# Tuning a nanobody against an ArsR family regulator

The target is an ArsR family transcriptional regulator from Micrococcaceae.

Target sequence: MNGPTDAVREQLIFAALSDTTRRRMLKLLGENASSASRLSSPLGISRQAVAKHLLILVDAGLARRRRNGREIVFELVAHGLDTATTYIKSLEPVMGD

Starting nanobody, numbered sequentially along the chain: DVQLVESGGGLVQAGGSLRLSCAASGFTLGDYVMYWGRQAPGKGREWVSGIYELLNLTYYADSVKGRFTISRDNAKNTLYLQMNNLKPEDTALYYCARYDADSNYLDYWGQGTQVTVSS

The predicted pose of the binder on its target:
């Protein structure tokens, strides 16, 4: 048996988005790829806390790590949010059509 | 070398309990989404339960909710499935697996441990 279902991936994405800090982190990564060190100050949390949040984003398929010289940077995964966007759009009601 | 070794299966009367173990080696269990699945005779594999420590998430298939509990012991690098109020339809080969986020597949699983529930 391979892989969890699309429902499990969807759960991981929405759980990742449920946290204010992770949503702010996603916006910052959307502007520029960044490291745990550089994200610490604008997010107002420790580097260790940033690293934990980044792992959650990576595990949800929303971010990936990339080596840049001696540094590890994180960047958004293109279309990583498509499942969430599609689900949200599917909830738009057809009002009395 | 990643290995997952299941144990704790056996024959049990309906209404009984078993606790399955999955000993992990070659990686830190708490860094991954971990998963219990099962395969009954003549049926395809189905997921049973999953755990993700970073978010304190657990989930269960509807067929086992309220009866099964997934847990882990990081010191022993071991995943558990406590199965209570067992029914004959729970009879299956039970296996643990590791989720790989990059591929969105299970990249490692064990050989499994047989659970047989008699009426």
């Amino acid at each position: 048996m391979n892989g969890p279902t699309d429902a499990v991936r969807e759960q991981l994405i929405f759980a990742a988005l449920s946290d204010t800090t992770r949503r702010r982190m996603l916006k910052l990564l959307g502007e520029n790829a960044s490291s745990a060190s550089r994200l610490s100050s604008p997010l107002g949390i420790s580097r260790q806390a940033v690293a934990k949040h980044l792992l959650i984003l990576v595990d949800a398929g929303l971010a990936r790590r990339r080596r840049n010289g001696r540094e590890i940077v994180f960047e958004l995964v293109a279309h990583g949010l498509d499942t969430a966007t599609t689900y949200i759009k599917s909830l738009e009601p057809v009002m009395g059509d | 070398d990643v290995q997952l070794v299941e144990s704790g299966g056996g024959l049990v009367q309906a209404g009984g309990s078993l606790r399955l173990s999955c000993a992990a080696s070659g990686f830190t269990l708490g860094d991954y989404v971990m998963y219990w699945g099962r395969q009954a005779p003549g049926k395809g594999r189905e997921w049973v339960s999953g755990i993700y420590e970073l978010l304190n998430l657990t989930y269960y298939a509807d067929s086992v909710k309220g009866r099964f509990t997934i847990s882990r012991d990081n010191a022993k690098n071991t995943l558990y499935l406590q199965m209570n109020n067992l029914k004959p339809e729970d009879t299956a080969l039970y296996y643990c697996a590791r989720y790989d986020a990059d591929s969105n597949y299970l990249d490692y699983w064990g050989q499994g441990t047989q659970v047989t529930v008699s009426s």

All structures and binding outcomes here are computed predictions, not laboratory measurements.

## 1. Tyr59Phe

Q: The binder's Tyr59, in CDR2, rests against target Val8. How does Tyr59Phe affect predicted binding?

A: Positively, and this mutant becomes the incumbent. Phe59 keeps that contact and adds target Gln11 and Leu12. Shedding the hydroxyl probably helps the ring settle against this largely nonpolar patch of helix.

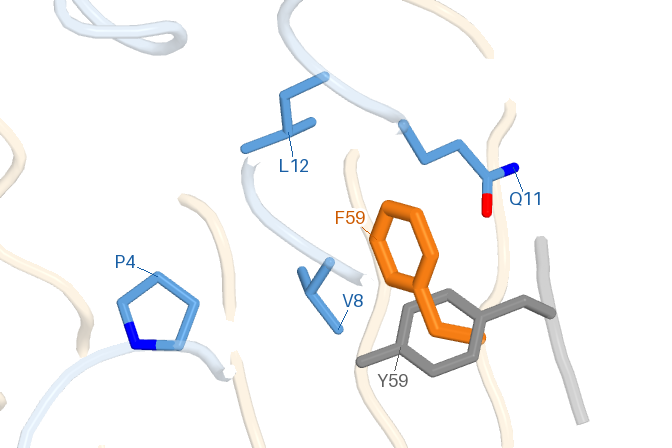
Tyr59Phe, with the old side chain gray, the new one orange, and target Pro4, Val8, Gln11 and Leu12 blue. Throughout, dashed lines are the polar contacts of just the one model drawn; the text follows the consensus of the predictions, so the two can differ.

## 2. Tyr52Phe/Tyr99His

Q: Binder Tyr52 touches target Leu12 and hydrogen-bonds to Asp59, while binder Tyr99 hydrogen-bonds to target Arg9. Is Tyr52Phe/Tyr99His an upgrade?

A: No, a predicted downgrade. Phe52 adds contact with target Ile56, but both hydrogen bonds disappear. Either loss could contribute.

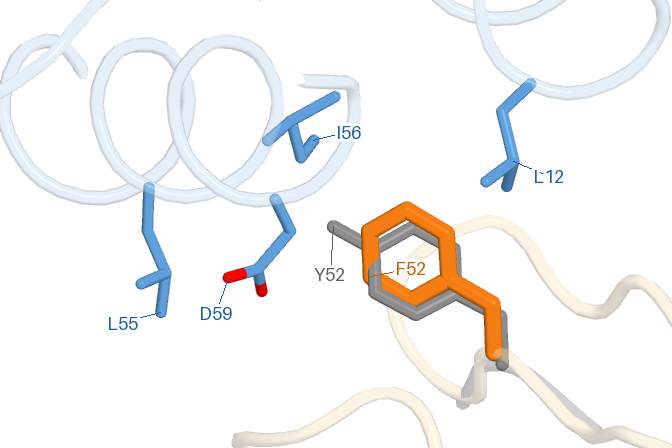
Tyr52Phe beside target Leu12, Ile56 and Asp59.

## 3. Phe59Tyr/Asn104Gly/Tyr105Glu

Q: Binder Phe59 covers target Val8, Gln11 and Leu12. In CDR3, Asn104 meets target Arg9 and Tyr105 has no steady partner. What would you expect from Phe59Tyr/Asn104Gly/Tyr105Glu?

A: Expect much weaker binding. No reliable complex emerges. Undoing the first substitution plausibly hurts, and glycine may loosen CDR3.

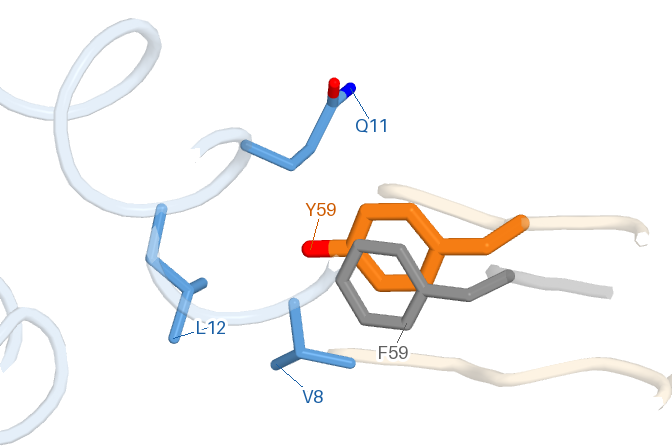
Phe59Tyr with target Val8, Gln11 and Leu12.

## 4. Tyr35Trp/Leu57Met/Asp102Ile

Q: On the binder, Tyr35 contacts target Pro4 and Val8, Leu57 grazes the helix around target Leu12, and Asp102 lacks a steady contact. True or false: Tyr35Trp/Leu57Met/Asp102Ile costs binding.

A: False; predicted binding is about the same, and the incumbent stays. In a shifted pose, Trp35 meets target Gly3 and Pro4, Met57 target Gln11 and Ala15, and Ile102 target Arg65. These contacts may offset binder Tyr52 losing target Asp59.

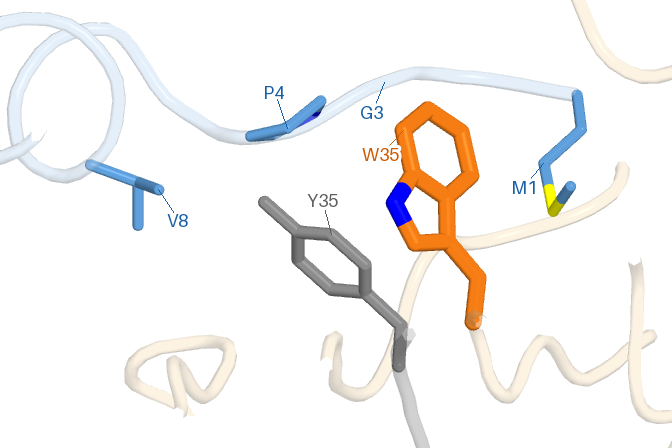
Tyr35Trp near target Gly3, Pro4 and Val8.

## 5. Ala101Glu

Q: Binder Ala101, in CDR3, sits against target Asp59. Would Ala101Glu make the complex more or less stable?

A: Far less stable, the prediction says, with no convincing bound arrangement. A longer, negative side chain beside an aspartate probably brings both crowding and repulsion.

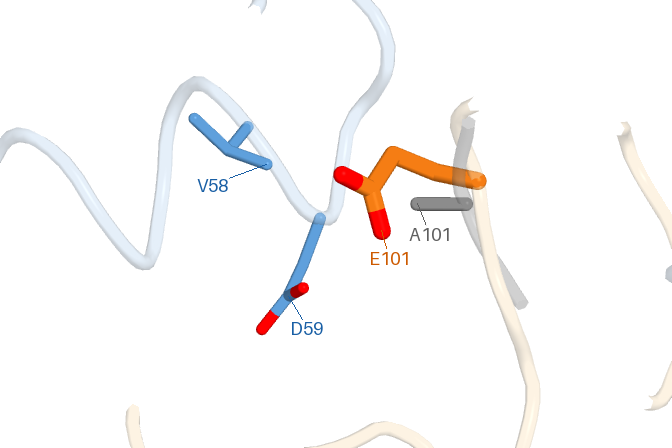
Ala101Glu beside target Val58 and Asp59.

## 6. Tyr52Val/Leu54Tyr/Leu55Trp

Q: In CDR2, Tyr52 holds target Leu12 and Asp59, Leu54 touches target Ile56, and Leu55 spans target Ala15 and Ile56. How would you summarise the effect of Tyr52Val/Leu54Tyr/Leu55Trp?

A: Sharply reduced predicted binding. The binder finds no dependable placement. Valine cannot supply tyrosine's hydrogen bond, and the large rings may not fit where the leucines do.

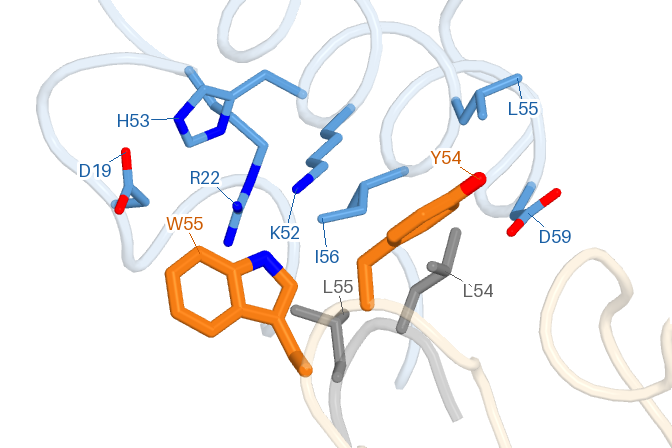
Leu55Trp and Leu54Tyr near target Arg22, Lys52, Ile56 and Asp59.

## 7. Asn104Asp/Leu106Ile

Q: Binder Asn104 leans on target Arg9, while binder Leu106 makes no lasting contact. What is the impact of Asn104Asp/Leu106Ile?

A: Positive in the prediction, so both carry forward. Asp104 forms a salt bridge with target Arg9, and Ile106 brushes target Met1. Elsewhere, binder Asp102 pairs with target Arg65, and packing extends at target Gln11 and Val58. The gain may reflect a better-seated CDR3, and neither substitution can claim it alone.

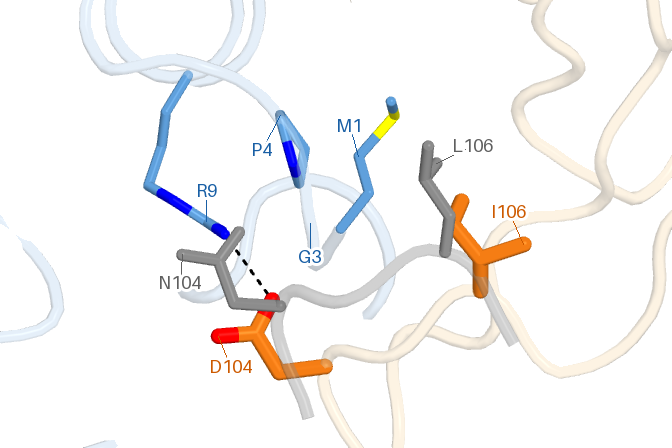
Asn104Asp/Leu106Ile with target Met1, Pro4 and Arg9.

## 8. Phe59His/Tyr99Phe/Asp104Trp

Q: Binder Phe59 lies on target Val8, Gln11 and Leu12, while binder Tyr99 and Asp104 both bond to target Arg9. Is Phe59His/Tyr99Phe/Asp104Trp an upgrade?

A: No, it is modelled as a downgrade. The binder docks differently, with Trp104 on a patch including target Leu54, Leu55 and Phe74. His59 and Phe99 are largely disengaged, so the new contacts apparently fail to replace the old.

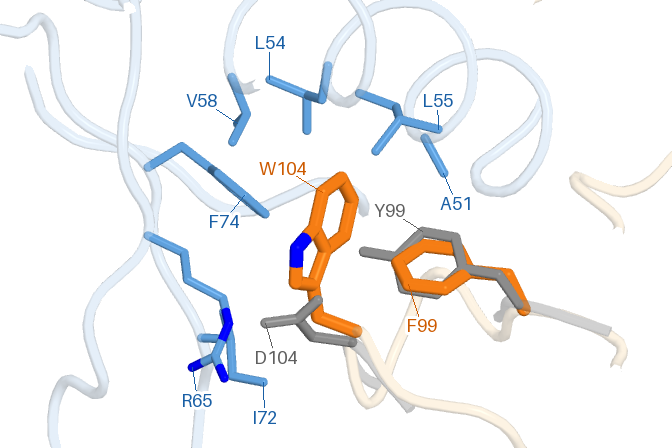
Asp104Trp and Tyr99Phe near target Leu54, Leu55 and Phe74, with the old binder overlaid on the new pose.

## 9. Tyr105Ala

Q: Binder Tyr105 now touches target Asn2. What would you expect from Tyr105Ala?

A: Expect roughly unchanged binding; the incumbent stays. Ala105 has no steady partner. Binder Tyr99 loses its bond to target Arg9, while binder Leu54 gains target Lys52. The ring at 105 seems dispensable.

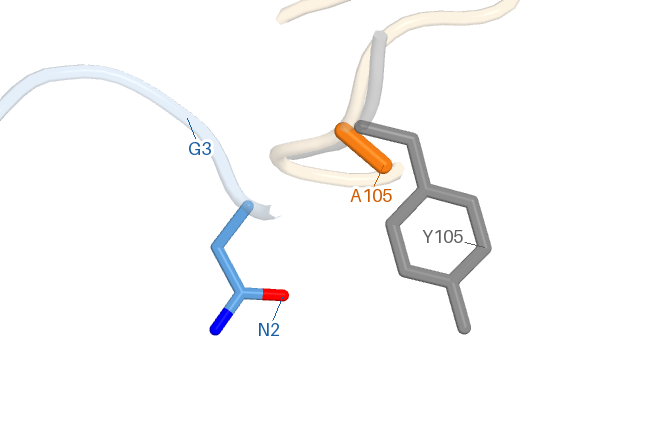
Tyr105Ala beside target Asn2 and Gly3.

## 10. Val33Ile/Thr58Phe/Tyr105Ala

Q: On the binder, Val33 has no consistent contact, Thr58 skims target Gln11, and Tyr105 meets target Asn2. True or false: Val33Ile/Thr58Phe/Tyr105Ala costs binding.

A: False; it gains predicted binding and becomes the incumbent. Ile33, in CDR1, reaches target Leu12, while Phe58 and Ala105 only graze the target. Isoleucine's extra carbon may improve hydrophobic packing, though no mutant tests it alone.

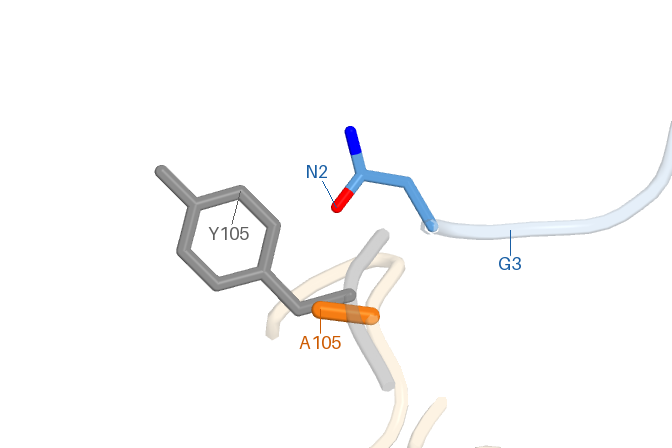
Tyr105Ala in this mutant, with target Asn2 and Gly3.

## 11. Leu55His/Tyr99Arg/Ala105Asp

Q: Binder Leu55 contacts target Ala15 and Ile56. In CDR3, Tyr99 covers target Gly3 and Pro4, and Ala105 brushes that glycine. Would Leu55His/Tyr99Arg/Ala105Asp make the complex more or less stable?

A: Much less stable, as computed, with no trustworthy pose. Histidine may suit the nonpolar patch poorly, and arginine could repel target Arg9.

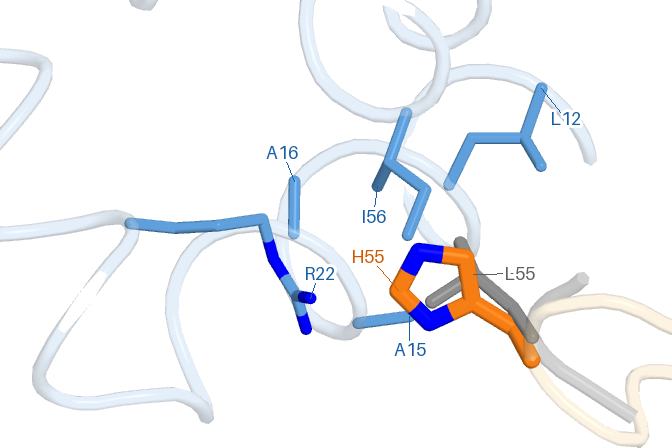
Leu55His among target Leu12, Ala15, Ala16 and Ile56.

## 12. Phe59Val

Q: Binder Phe59 spans target Val8, Gln11 and Leu12. What, in short, does Phe59Val do?

A: It greatly reduces predicted binding. Val59 scarcely reaches target Gln11, although binder Trp47 picks up target Val8. Hydrophobicity alone seems insufficient here without the ring's reach.

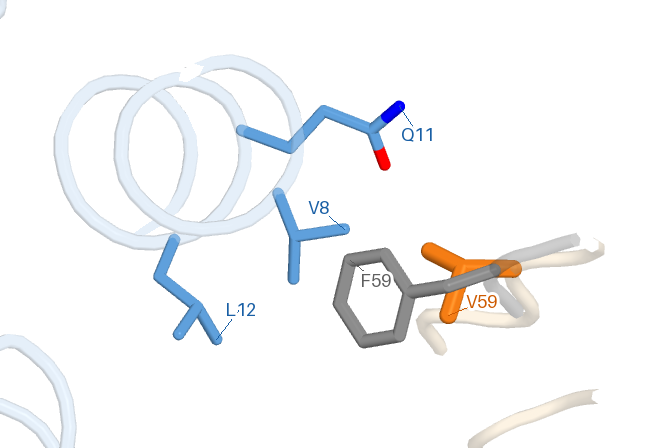
Phe59Val with target Val8, Gln11 and Leu12.

## 13. Asp104Asn

Q: Binder Asp104 forms a salt bridge with target Arg9. How would you describe the impact of Asp104Asn?

A: Negligible in the model, so the incumbent keeps aspartate. Asn104 hydrogen-bonds to the same arginine, suggesting that a neutral polar partner serves about as well as a charged one.

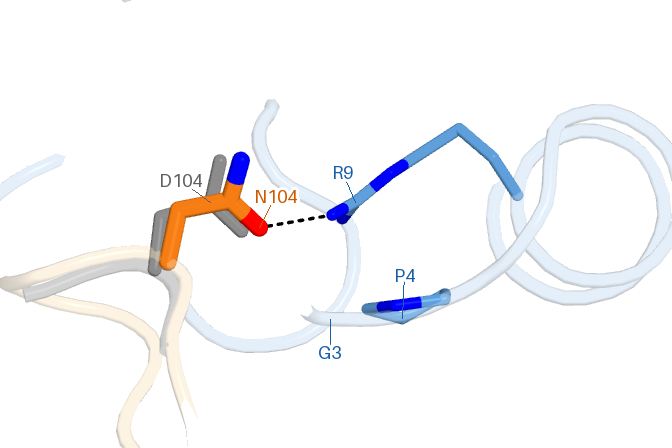
Asp104Asn near target Gly3, Pro4 and Arg9.

## 14. Tyr99Lys

Q: Binder Tyr99 lies against target Gly3 and Pro4. Is Tyr99Lys an upgrade?

A: No, a computed downgrade. Lys99 only skims target Asp59, and binder Ala101 loses target Val58 and Asp59. A flexible, charged chain probably cannot replace a flat ring against the target's N-terminal loop.

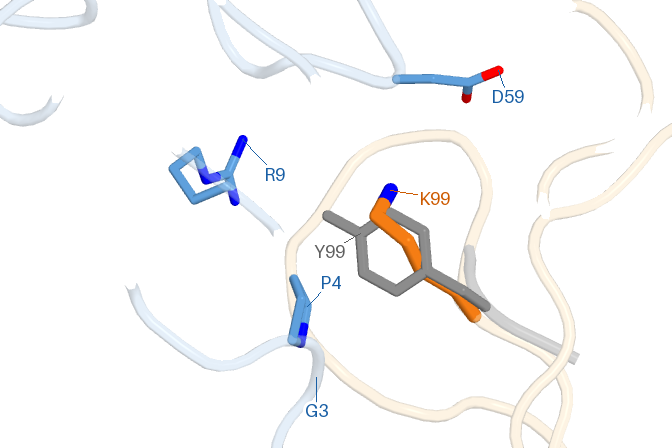
Tyr99Lys with target Gly3, Pro4, Arg9 and Asp59.

## 15. Tyr99Thr/Asp102Tyr/Ile106Arg

Q: In CDR3, Tyr99 rests on target Gly3 and Pro4, Asp102 pairs with target Arg65, and Ile106 grazes target Met1 and Asn2. What would you expect from Tyr99Thr/Asp102Tyr/Ile106Arg?

A: Expect far weaker binding. Tyr102 hydrogen-bonds to the backbone of target Arg9 and touches target Leu12 and Ala60, but Thr99 and Arg106 find no steady partners. Losing the ring at 99 and both CDR3 salt bridges probably outweighs those additions.

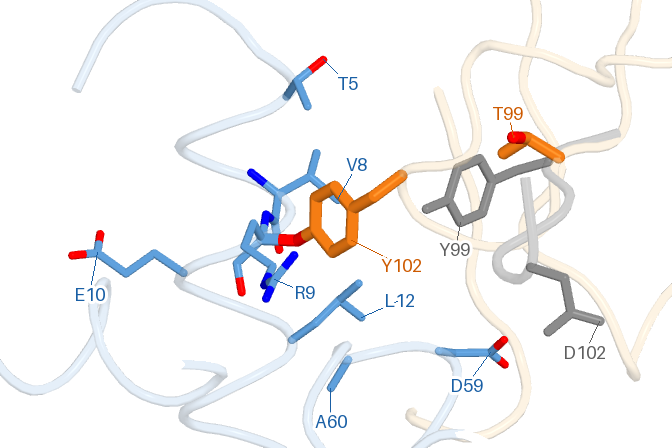
Asp102Tyr and Tyr99Thr near target Arg9, Leu12 and Ala60, with the old binder overlaid on the new pose.

## 16. Asp31Leu

Q: Binder Asp31, in CDR1, lightly touches target Leu55 and Asp59. True or false: Asp31Leu costs binding.

A: False; predicted binding improves, making this the incumbent. Leu31 touches the same residues just as lightly, and binder Phe59 loses target Leu12, so the contacts do not explain the gain. Relieving charge repulsion with target Asp59 is one possibility.

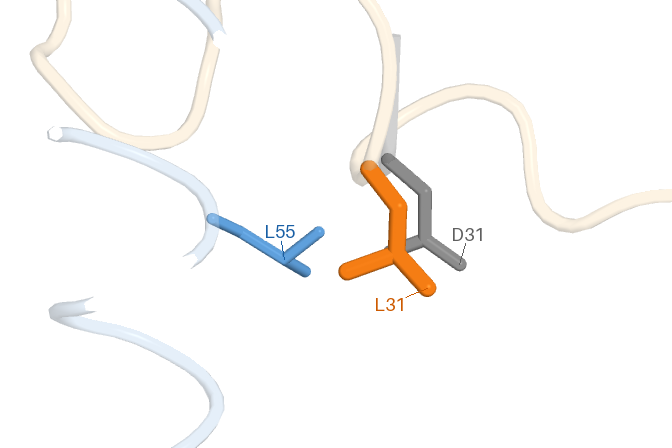
Asp31Leu beside target Leu55.

## 17. Tyr52Trp

Q: Binder Tyr52 contacts target Leu12 and hydrogen-bonds to Asp59. Would Tyr52Trp make the complex more or less stable?

A: Far less stable, by prediction. Trp52 keeps both interactions and adds target Ile56, but binder Leu54 loses target Lys52 and binder Ala101 loses target Asp59. The bulkier ring may push its neighbours out of place.

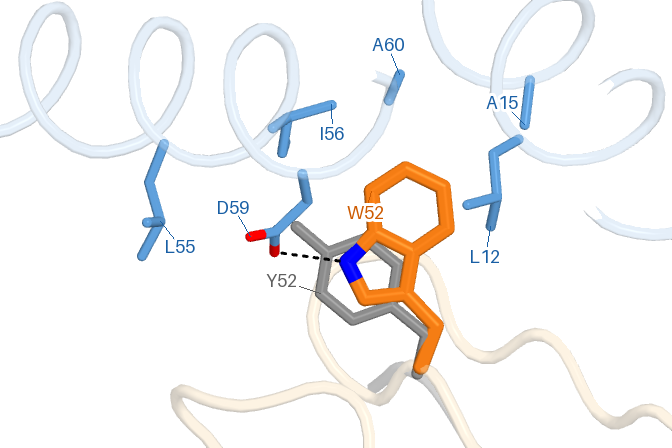
Tyr52Trp among target Leu12, Ile56 and Asp59.

## What this target wants

The best design carries Asp31Leu/Val33Ile/Thr58Phe/Tyr59Phe/Asn104Asp/Tyr105Ala/Leu106Ile. It is predicted to bind far better than the start, with a confidently modelled interface.

Final sequence: DVQLVESGGGLVQAGGSLRLSCAASGFTLGLYIMYWGRQAPGKGREWVSGIYELLNLFFYADSVKGRFTISRDNAKNTLYLQMNNLKPEDTALYYCARYDADSDAIDYWGQGTQVTVSS

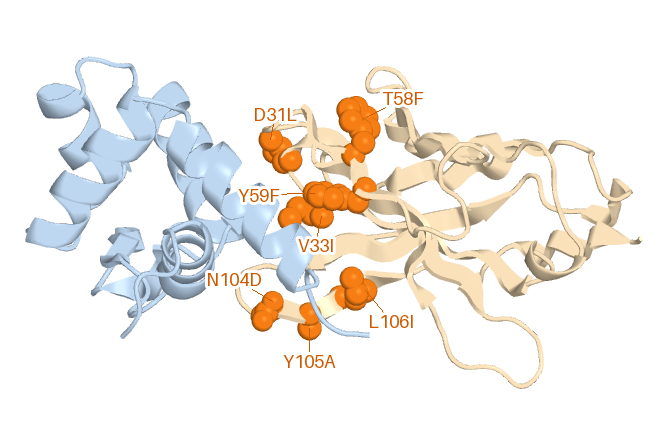
The final complex, with the target pale blue, the binder pale orange and the substituted side chains as orange spheres.

The predictions favor a closely fitted hydrophobic CDR2 against the target's helices: phenylalanine at 59 over target Val8 and Gln11, leucines at 54 and 55 against target Ile56, and tyrosine at 52 linking target Leu12 and Asp59. In CDR1, they prefer leucine to aspartate at 31, and possibly isoleucine at 33.

In CDR3, they favor tyrosine at 99 against target Gly3 and Pro4, a small residue at 101, and aspartate or asparagine at 104 for target Arg9. Binder Asp102 complements target Arg65 but may be replaceable, and position 105 needs no ring.

They argue against acidic side chains near target Asp59, extra bulk at binder position 52, a small residue at 59, and a positive charge at 99.